User: The target is a cysteine-rich VLP protein from Lachnobacterium bovis, possibly just one domain of it, and the binder is a nanobody.

Target sequence: METKEETRYCRQCLLMDQAREGREKLDKYLSIIKKQDKTDEREYLRRLDLCRKCEKLVDATCSSCGCYVEFRAAVKHGKCPNNIW

Starting nanobody: QVQLVETGGGLVQTGGSLRLSCKASGRTSSIVAVGWFRQAPGKERDFVAKIIVALGTETYADSVKGRFTISRDNASNMVYLLMNNLKPEDTAVYYCAALELDPSGTYLEEDFNYWGQGTQVTVSS

Predicted complex (target, then binder):
């Protein structure tokens, strides 16, 4: 439930091209995730490693949902829409 | 492309404090983690501290826990290393490094992609 709502929000923020503007929007979305709902570092990096090898990765976003992979991967109970993790 | 510039190094007495700063510029939107490393003369580069940007989690080498604090200012893309209770063995060149989301390499061992030129910290007895 939580993941689907956050995925929808991510699509709007991912029209950002560049640098500081994109990072500011990503940081804003990351701040929405409560600390207890963020995954641990080892799992986060494991998810990112799988995403960076995935053919659907485009400019730090997943083409399946349009969301920053860092945002989706940071949600503890999140799921990859392509079932990679 | 990301560029990193360290500032804040210098000479300080044992027990003193310094705060190092790292400014990231360029395409910073893909930075996953920022870390501090150090290298003393004749030694290999050692991990000091890192922060995972998305998670806010901080990791420290055992030798600096309780004395050093890493922090990040989202608005300015600045990362800091506050070093308290400095000891002569903390003498080294300190490097800021960034891990970028990159389609190559392996992330499970946190291979940092970008490195600054370093800033000297000297702790005198």
């Amino acid at each position: 439930m939580e993941t689907k709502e956050e995925t929808r929000y991510c699509r709007q923020c991912l029209l950002m091209d560049q640098a500081r503007e994109g990072r500011e929007k990503l940081d804003k979305y990351l701040s929405i995730i409560k600390k207890q709902d963020k995954t641990d570092e080892r799992e986060y990096l494991r998810r990112l490693d799988l995403c960076r090898k995935c053919e659907k990765l485009v400019d730090a976003t997943c083409s399946s949902c349009g969301c920053y992979v860092e945002f989706r991967a940071a949600v503890k109970h999140g799921k990859c829409p392509n079932n990679i993790w | 492309q990301v560029q990193l510039v360290e500032t804040g190094g210098g000479l300080v007495q044992t027990g003193g404090s310094l705060r190092l700063s790292c400014k990231a510029s360029g395409r910073t939107s893909s930075i996953v983690a920022v870390g501090w490393f150090r290298q003393a003369p004749g030694k290999e580069r050692d991990f000091v501290a890192k922060i995972i940007v998305a998670l806010g989690t901080e990791t420290y080498a055992d030798s600096v826990k309780g004395r050093f604090t890493i922090s990040r200012d989202n608005a300015s893309n600045m990362v800091y290393l506050l070093m308290n209770n400095l000891k002569p063995e903390d003498t080294a060149v300190y490097y800021c490094a960034a891990l970028e989301l990159d389609p190559s390499g392996t992330y499970l061992e946190e291979d940092f992609n970008y490195w600054g030129q370093g800033t000297q910290v000297t702790v005198s007895s």

Where does the nanobody sit?

Reply: It is modelled against helices and loops that mix hydrophobic target residues, such as L30, Y44 and L48, with charged ones, such as R23, E41 and R52. Numbering is sequential along each chain and follows no antibody scheme. Every structure and binding outcome here comes from computation, not from experiment.

User: What does V53I/L55Y do to the starting nanobody?

Reply: Predicted affinity falls. In CDR2, V53 only grazes the target, while L55 rests against target K38, E41, Y44 and A74. The variant cannot be placed reliably, so its contacts are unknown. The larger side chains may crowd the site, but neither edit can be singled out.

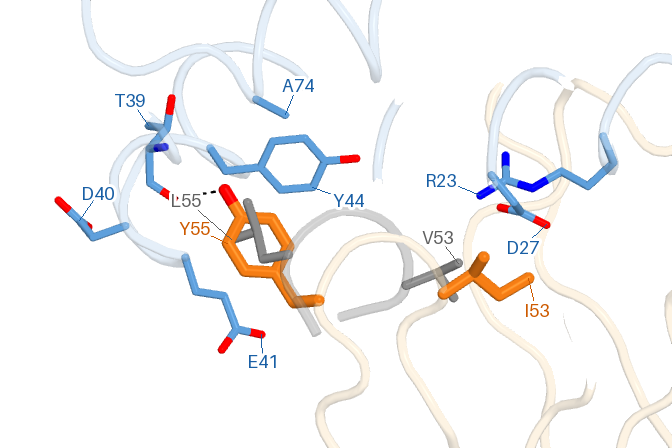
V53I/L55Y near target R23, D27, E41 and Y44, with old side chains gray, new ones orange and target residues blue. Each close-up shows one of several predicted models, with close polar atoms joined by dashes; a bond that most other predictions lack is treated as absent in the text.

User: And S104T/Y107E?

Reply: This variant comes out behind the starting design in the prediction. In CDR3, S104 brushes target R52, while Y107 lies against D49 and R52. No dependable pose emerges after the edits. Glutamate removes an aromatic surface and could repel target D49, though that is an inference.

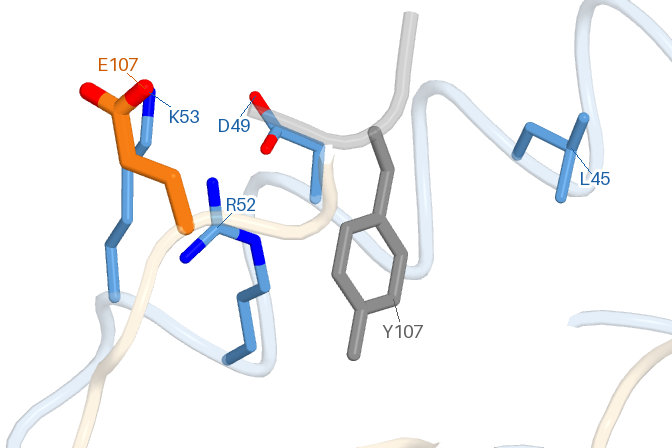
Y107E laid onto the earlier design's pose, beside target L45, D49, R52 and K53.

User: How does S29L fare?

Reply: Predicted affinity rises, making this the best design so far. In CDR1, serine touches target A19 and makes a backbone hydrogen bond to R23. Leucine keeps both and also reaches target G22, L26 and Y68, probably covering a hydrophobic patch that serine is too small and polar to use. Elsewhere, binder T57 gains a hydrogen bond to target E41, and binder E110 no longer sits near that like charge.

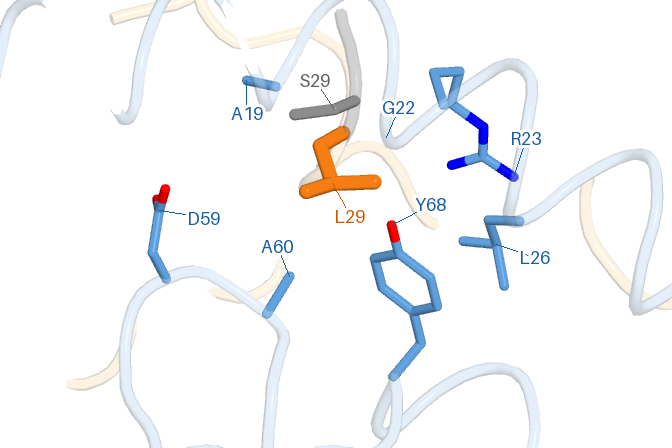
S29L among target A19, G22, R23, L26 and Y68.

User: With S29L kept, what about L55Q?

Reply: It is predicted to diminish binding greatly. Leucine fits against target K38, E41 and Y44, whereas the glutamine variant has no reliable placement. Lysine and glutamate have nonpolar stems, so this spot may suit a hydrocarbon better than a polar amide despite its charges.

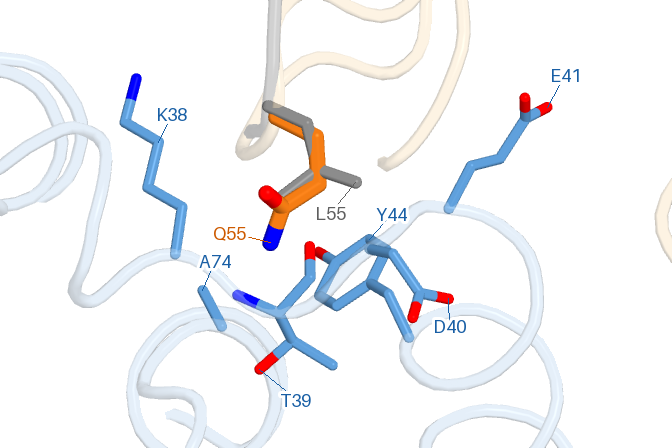
L55Q beside target K38, E41, Y44 and A74.

User: What happens with L55R/G105Y?

Reply: Predicted affinity is far lower. A long, charged arginine replaces the leucine against target K38, E41 and Y44, and a bulky ring replaces a CDR3 glycine that skims target R52. Either could disturb the fit, and the pose is too uncertain to tell.

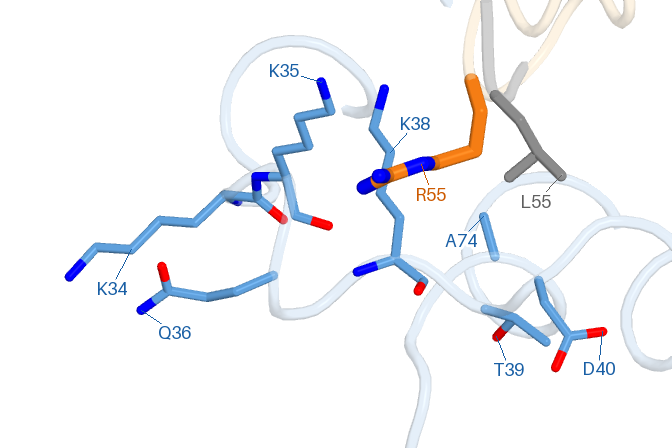
L55R laid onto the earlier design's pose, near target K34, K35, K38 and D40.

User: How about D102G?

Reply: It is predicted to be helpful and joins S29L in the best design so far. This CDR3 position hardly meets target R52 before or after. Binder T28 and T106 gain backbone hydrogen bonds to target R23 and R52 respectively, while binder Y107 loses its packing against R52. The benefit looks indirect, perhaps because removing aspartate lets the loop settle differently.

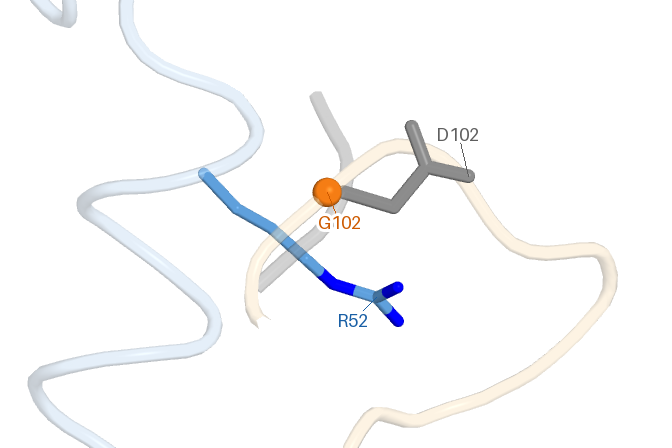
D102G next to target R52.

User: What does S104D/L108F give?

Reply: Predicted affinity falls. Aspartate at binder position 104 stays as marginal to target R52 as serine, with no salt bridge. Further along CDR3, phenylalanine keeps leucine's contacts with target L48 and R52 and adds L45, but loses the packing and backbone hydrogen bond at D49. That loss may matter, though the edits are not separated.

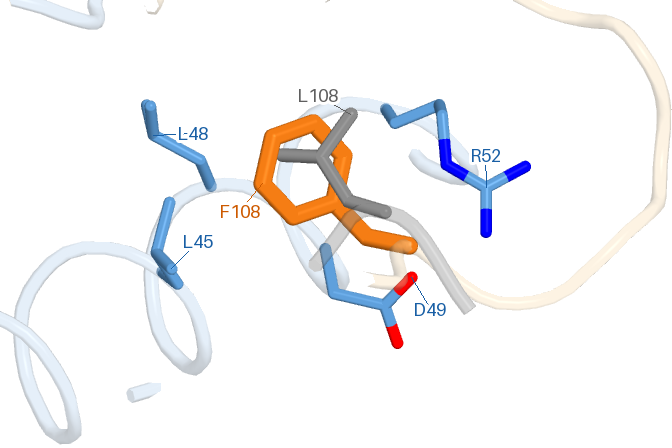
L108F against target L45, L48, D49 and R52.

User: And Y107F?

Reply: It is predicted to be harmless, with no clear gain, so it is not kept. Tyrosine lies only loosely near target D49, R52 and K53 here. Phenylalanine settles against target L45, L48 and R52, with a backbone hydrogen bond to D49. Other contacts shift both ways, including binder L29 leaving target G22, so the changes may cancel.

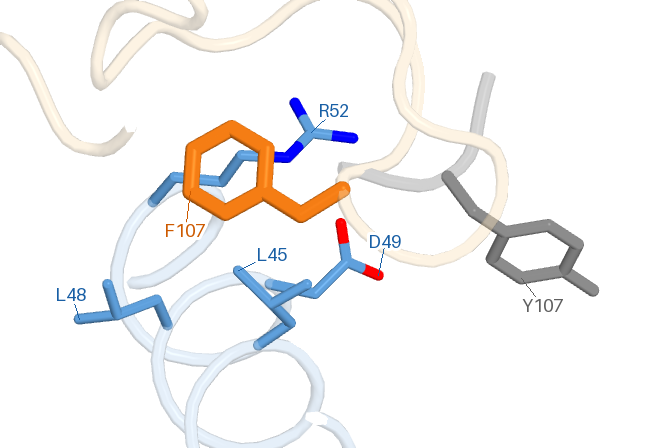
Y107F with the old binder laid onto the new pose, beside target L45, L48, D49 and R52.

User: What is the result of A54S/L55I?

Reply: The variant comes out far behind in the prediction. Binder A54 nestles against target L30 and Y44 with a backbone hydrogen bond to K38, and binder L55 covers the adjoining surface. The variant yields no trustworthy pose. Serine adds polarity and isoleucine branches closer to the backbone, and either might spoil a close fit.

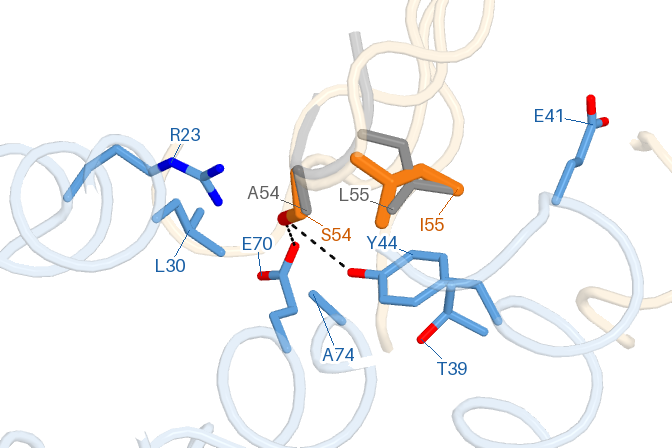
A54S/L55I near target L30, E41, Y44 and A74.

User: What about L101I?

Reply: Predicted affinity is lower. In CDR3, leucine contacts target R52 and L57, while isoleucine keeps R52 but trades L57 for L48. The side chains match in size and are both hydrophobic, so shape is the likely difference.

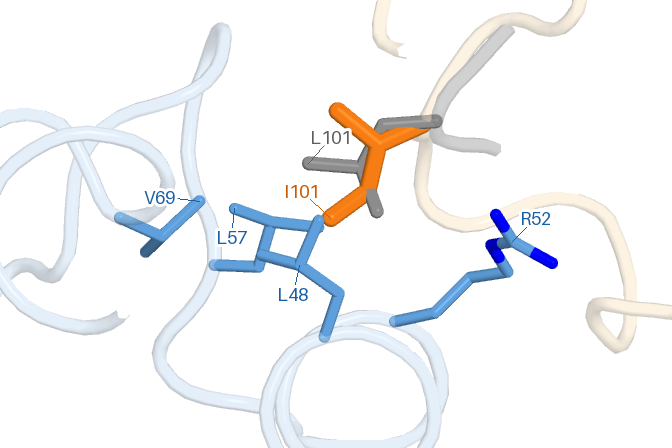
L101I among target L48, R52, L57 and V69.

User: How does L55Y/T106A do?

Reply: It is predicted to be harmful. Tyrosine retains most of leucine's contacts and hydrogen bonds to the backbone of target T39, but loses A74. Alanine at binder position 106 loses the backbone hydrogen bond to target R52. Despite some new packing elsewhere, the salt bridge from binder K50 to target E41 also goes. Either edit could be responsible.

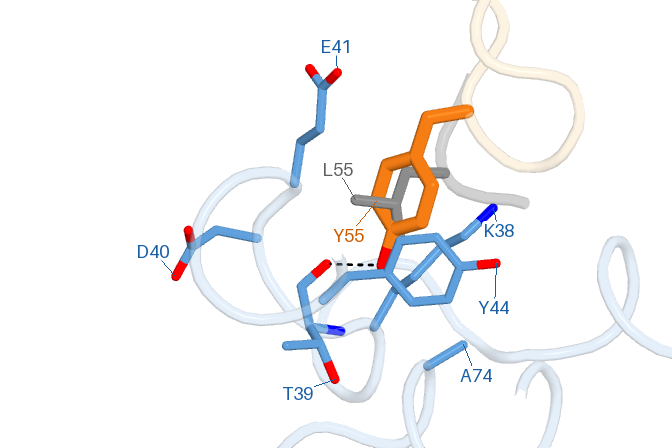
L55Y beside target K38, T39, E41, Y44 and A74.

User: And R27Y/V53N?

Reply: This pair is predicted to diminish binding. In CDR1, R27 forms a salt bridge with target D59, which neutral tyrosine scarcely reaches. Binder V53 lightly touches target R23 and D27, while asparagine finds no steady partner. The lost charge pair is a plausible cause, although it is not isolated.

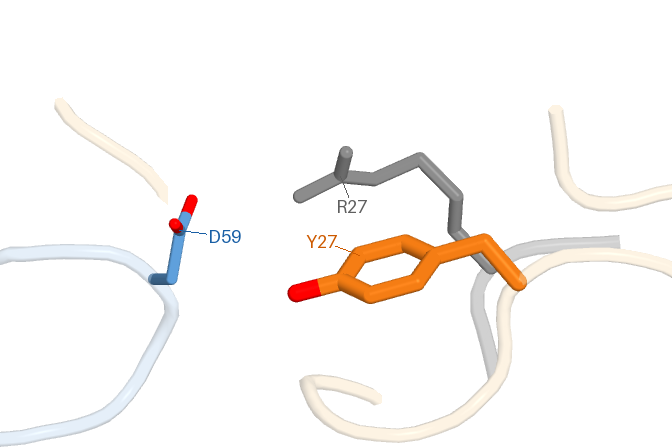
R27Y next to target D59.

User: What does L29F/T59H do?

Reply: Predicted affinity falls sharply. At binder position 29, phenylalanine gives up leucine's contacts with target L26 and Y68 and lies against R23 and D59 instead. In CDR2, histidine turns threonine's faint contact with target E41 into packing and a hydrogen bond. Binder K50 loses its salt bridge, and binder T28 and T106 lose backbone hydrogen bonds. This variant alone cannot apportion the cost.

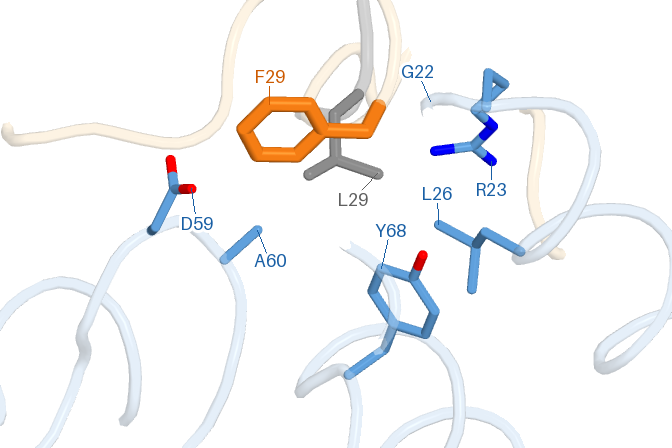
L29F among target G22, R23, L26, D59, A60 and Y68.

User: And T59H by itself?

Reply: Predicted affinity is about the same, and the edit is not carried forward. Histidine again hydrogen bonds to target E41 while binder K50 loses its salt bridge there, apparently an even trade. This points to L29F, alone or in combination, as the source of the previous drop.

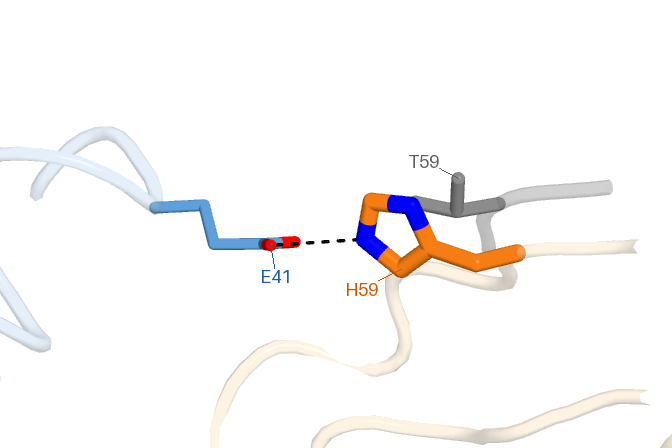
T59H next to target E41.

User: What about S30G/V32I?

Reply: The pair is predicted to boost binding, and both CDR1 edits enter the best design so far. Isoleucine keeps valine's contact with target L48 and extends to E70. Binder S30 only skirts target R23, A60 and E70, so glycine sacrifices little. The backbone hydrogen bond to target R52 moves from binder T106 to G105. Fuller packing or a freer loop could each contribute.

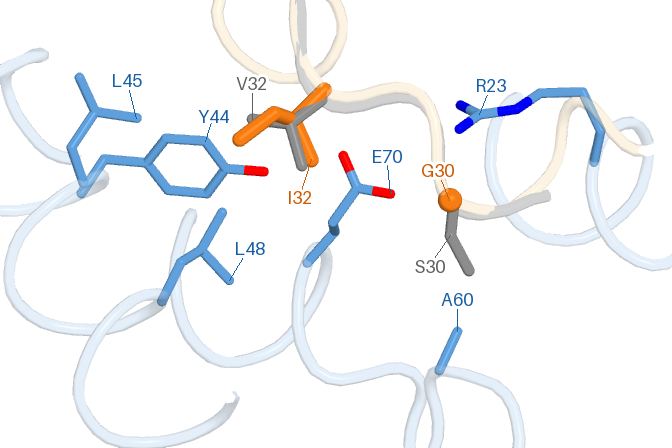
S30G/V32I near target R23, L48, A60 and E70.

User: How does G102N/P103T fare?

Reply: It comes out ahead in the prediction and becomes the best design so far. Asparagine remains peripheral, near target R52 and L57. Threonine makes a backbone hydrogen bond to target R52, which proline only brushes in the preceding design, and binder L101 gains packing against target L48 and V69. The edits may together reshape CDR3 and seat that leucine more fully.

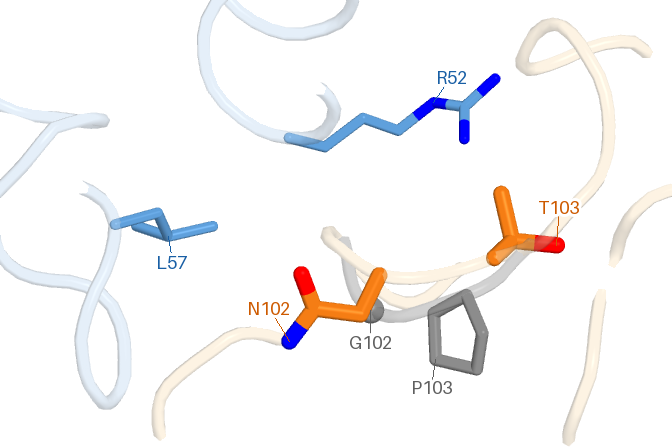
G102N/P103T beside target R52 and L57.

User: What happens with A54L/T59A?

Reply: Predicted affinity is lower. Leucine at binder position 54 keeps target L30 and reaches E70, but loses Y44 and the backbone hydrogen bond to K38. Binder L55 also leaves K38, which suggests that the added bulk displaces CDR2. T59A removes a faint contact with target E41 and may contribute too.

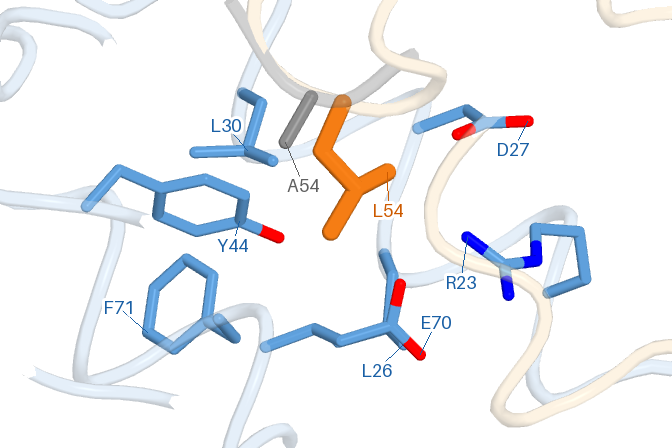
A54L among target L26, L30, Y44 and E70.

User: And L29F/Y107F?

Reply: The pair is predicted to be very harmful. The contacts do not explain it: binder F29 still meets target G22, L26, A60 and Y68, even adding a backbone hydrogen bond to R23, and binder F107 keeps tyrosine's partners. Since Y107F alone is neutral in an earlier design, suspicion falls on L29F, without proof.

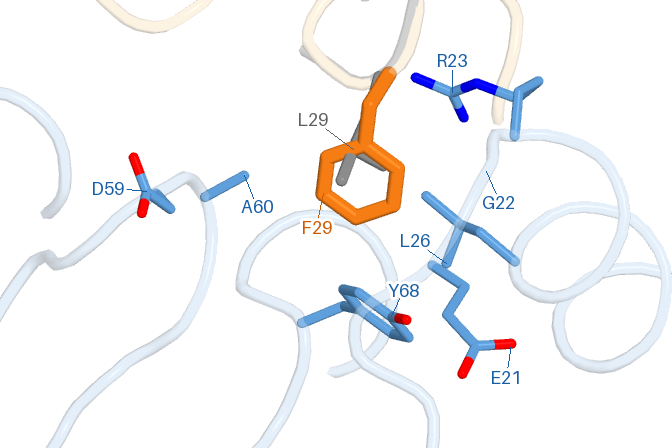
L29F near target G22, R23, L26, A60 and Y68.

User: Which design is best overall?

Reply: The one carrying S29L/S30G/V32I/D102N/P103T relative to the start. Its predicted affinity is far higher than the starting nanobody's, and its interface is modelled with confidence.

Final sequence: QVQLVETGGGLVQTGGSLRLSCKASGRTLGIIAVGWFRQAPGKERDFVAKIIVALGTETYADSVKGRFTISRDNASNMVYLLMNNLKPEDTAVYYCAALELNTSGTYLEEDFNYWGQGTQVTVSS

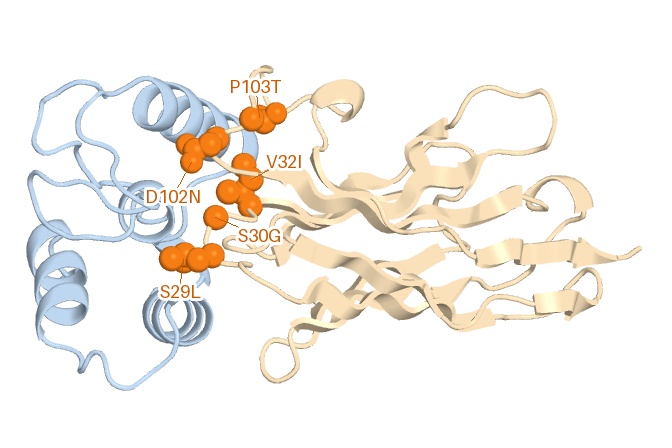
The whole final complex, with the target pale blue, the binder pale orange and side chains that differ from the start as orange spheres.

User: What does this target want from a binder?

Reply: The predictions favor well-fitted hydrophobic side chains bordered by polar contacts. In CDR1, that means leucine at 29 against target L26 and Y68, and isoleucine at 32 against target L48 and E70, accompanied by glycine at 30. In CDR2, they favor a small alanine at 54 and leucine at 55 around target Y44.

In CDR3, they favor leucine at 101 against target L48, L57 and V69, an aromatic ring at 107, and a loop that makes backbone hydrogen bonds to target R52, as it does with N102 and T103. The best design also retains salt bridges from binder R27, K50 and R72 to target D59, E41 and D27 respectively.

The predictions argue against aspartate at binder position 102, isoleucine at 101 and replacing L55, where every variant tried falls behind. On evidence from paired edits only, they also disfavor phenylalanine at 29, larger residues at 54 and glutamate at 107.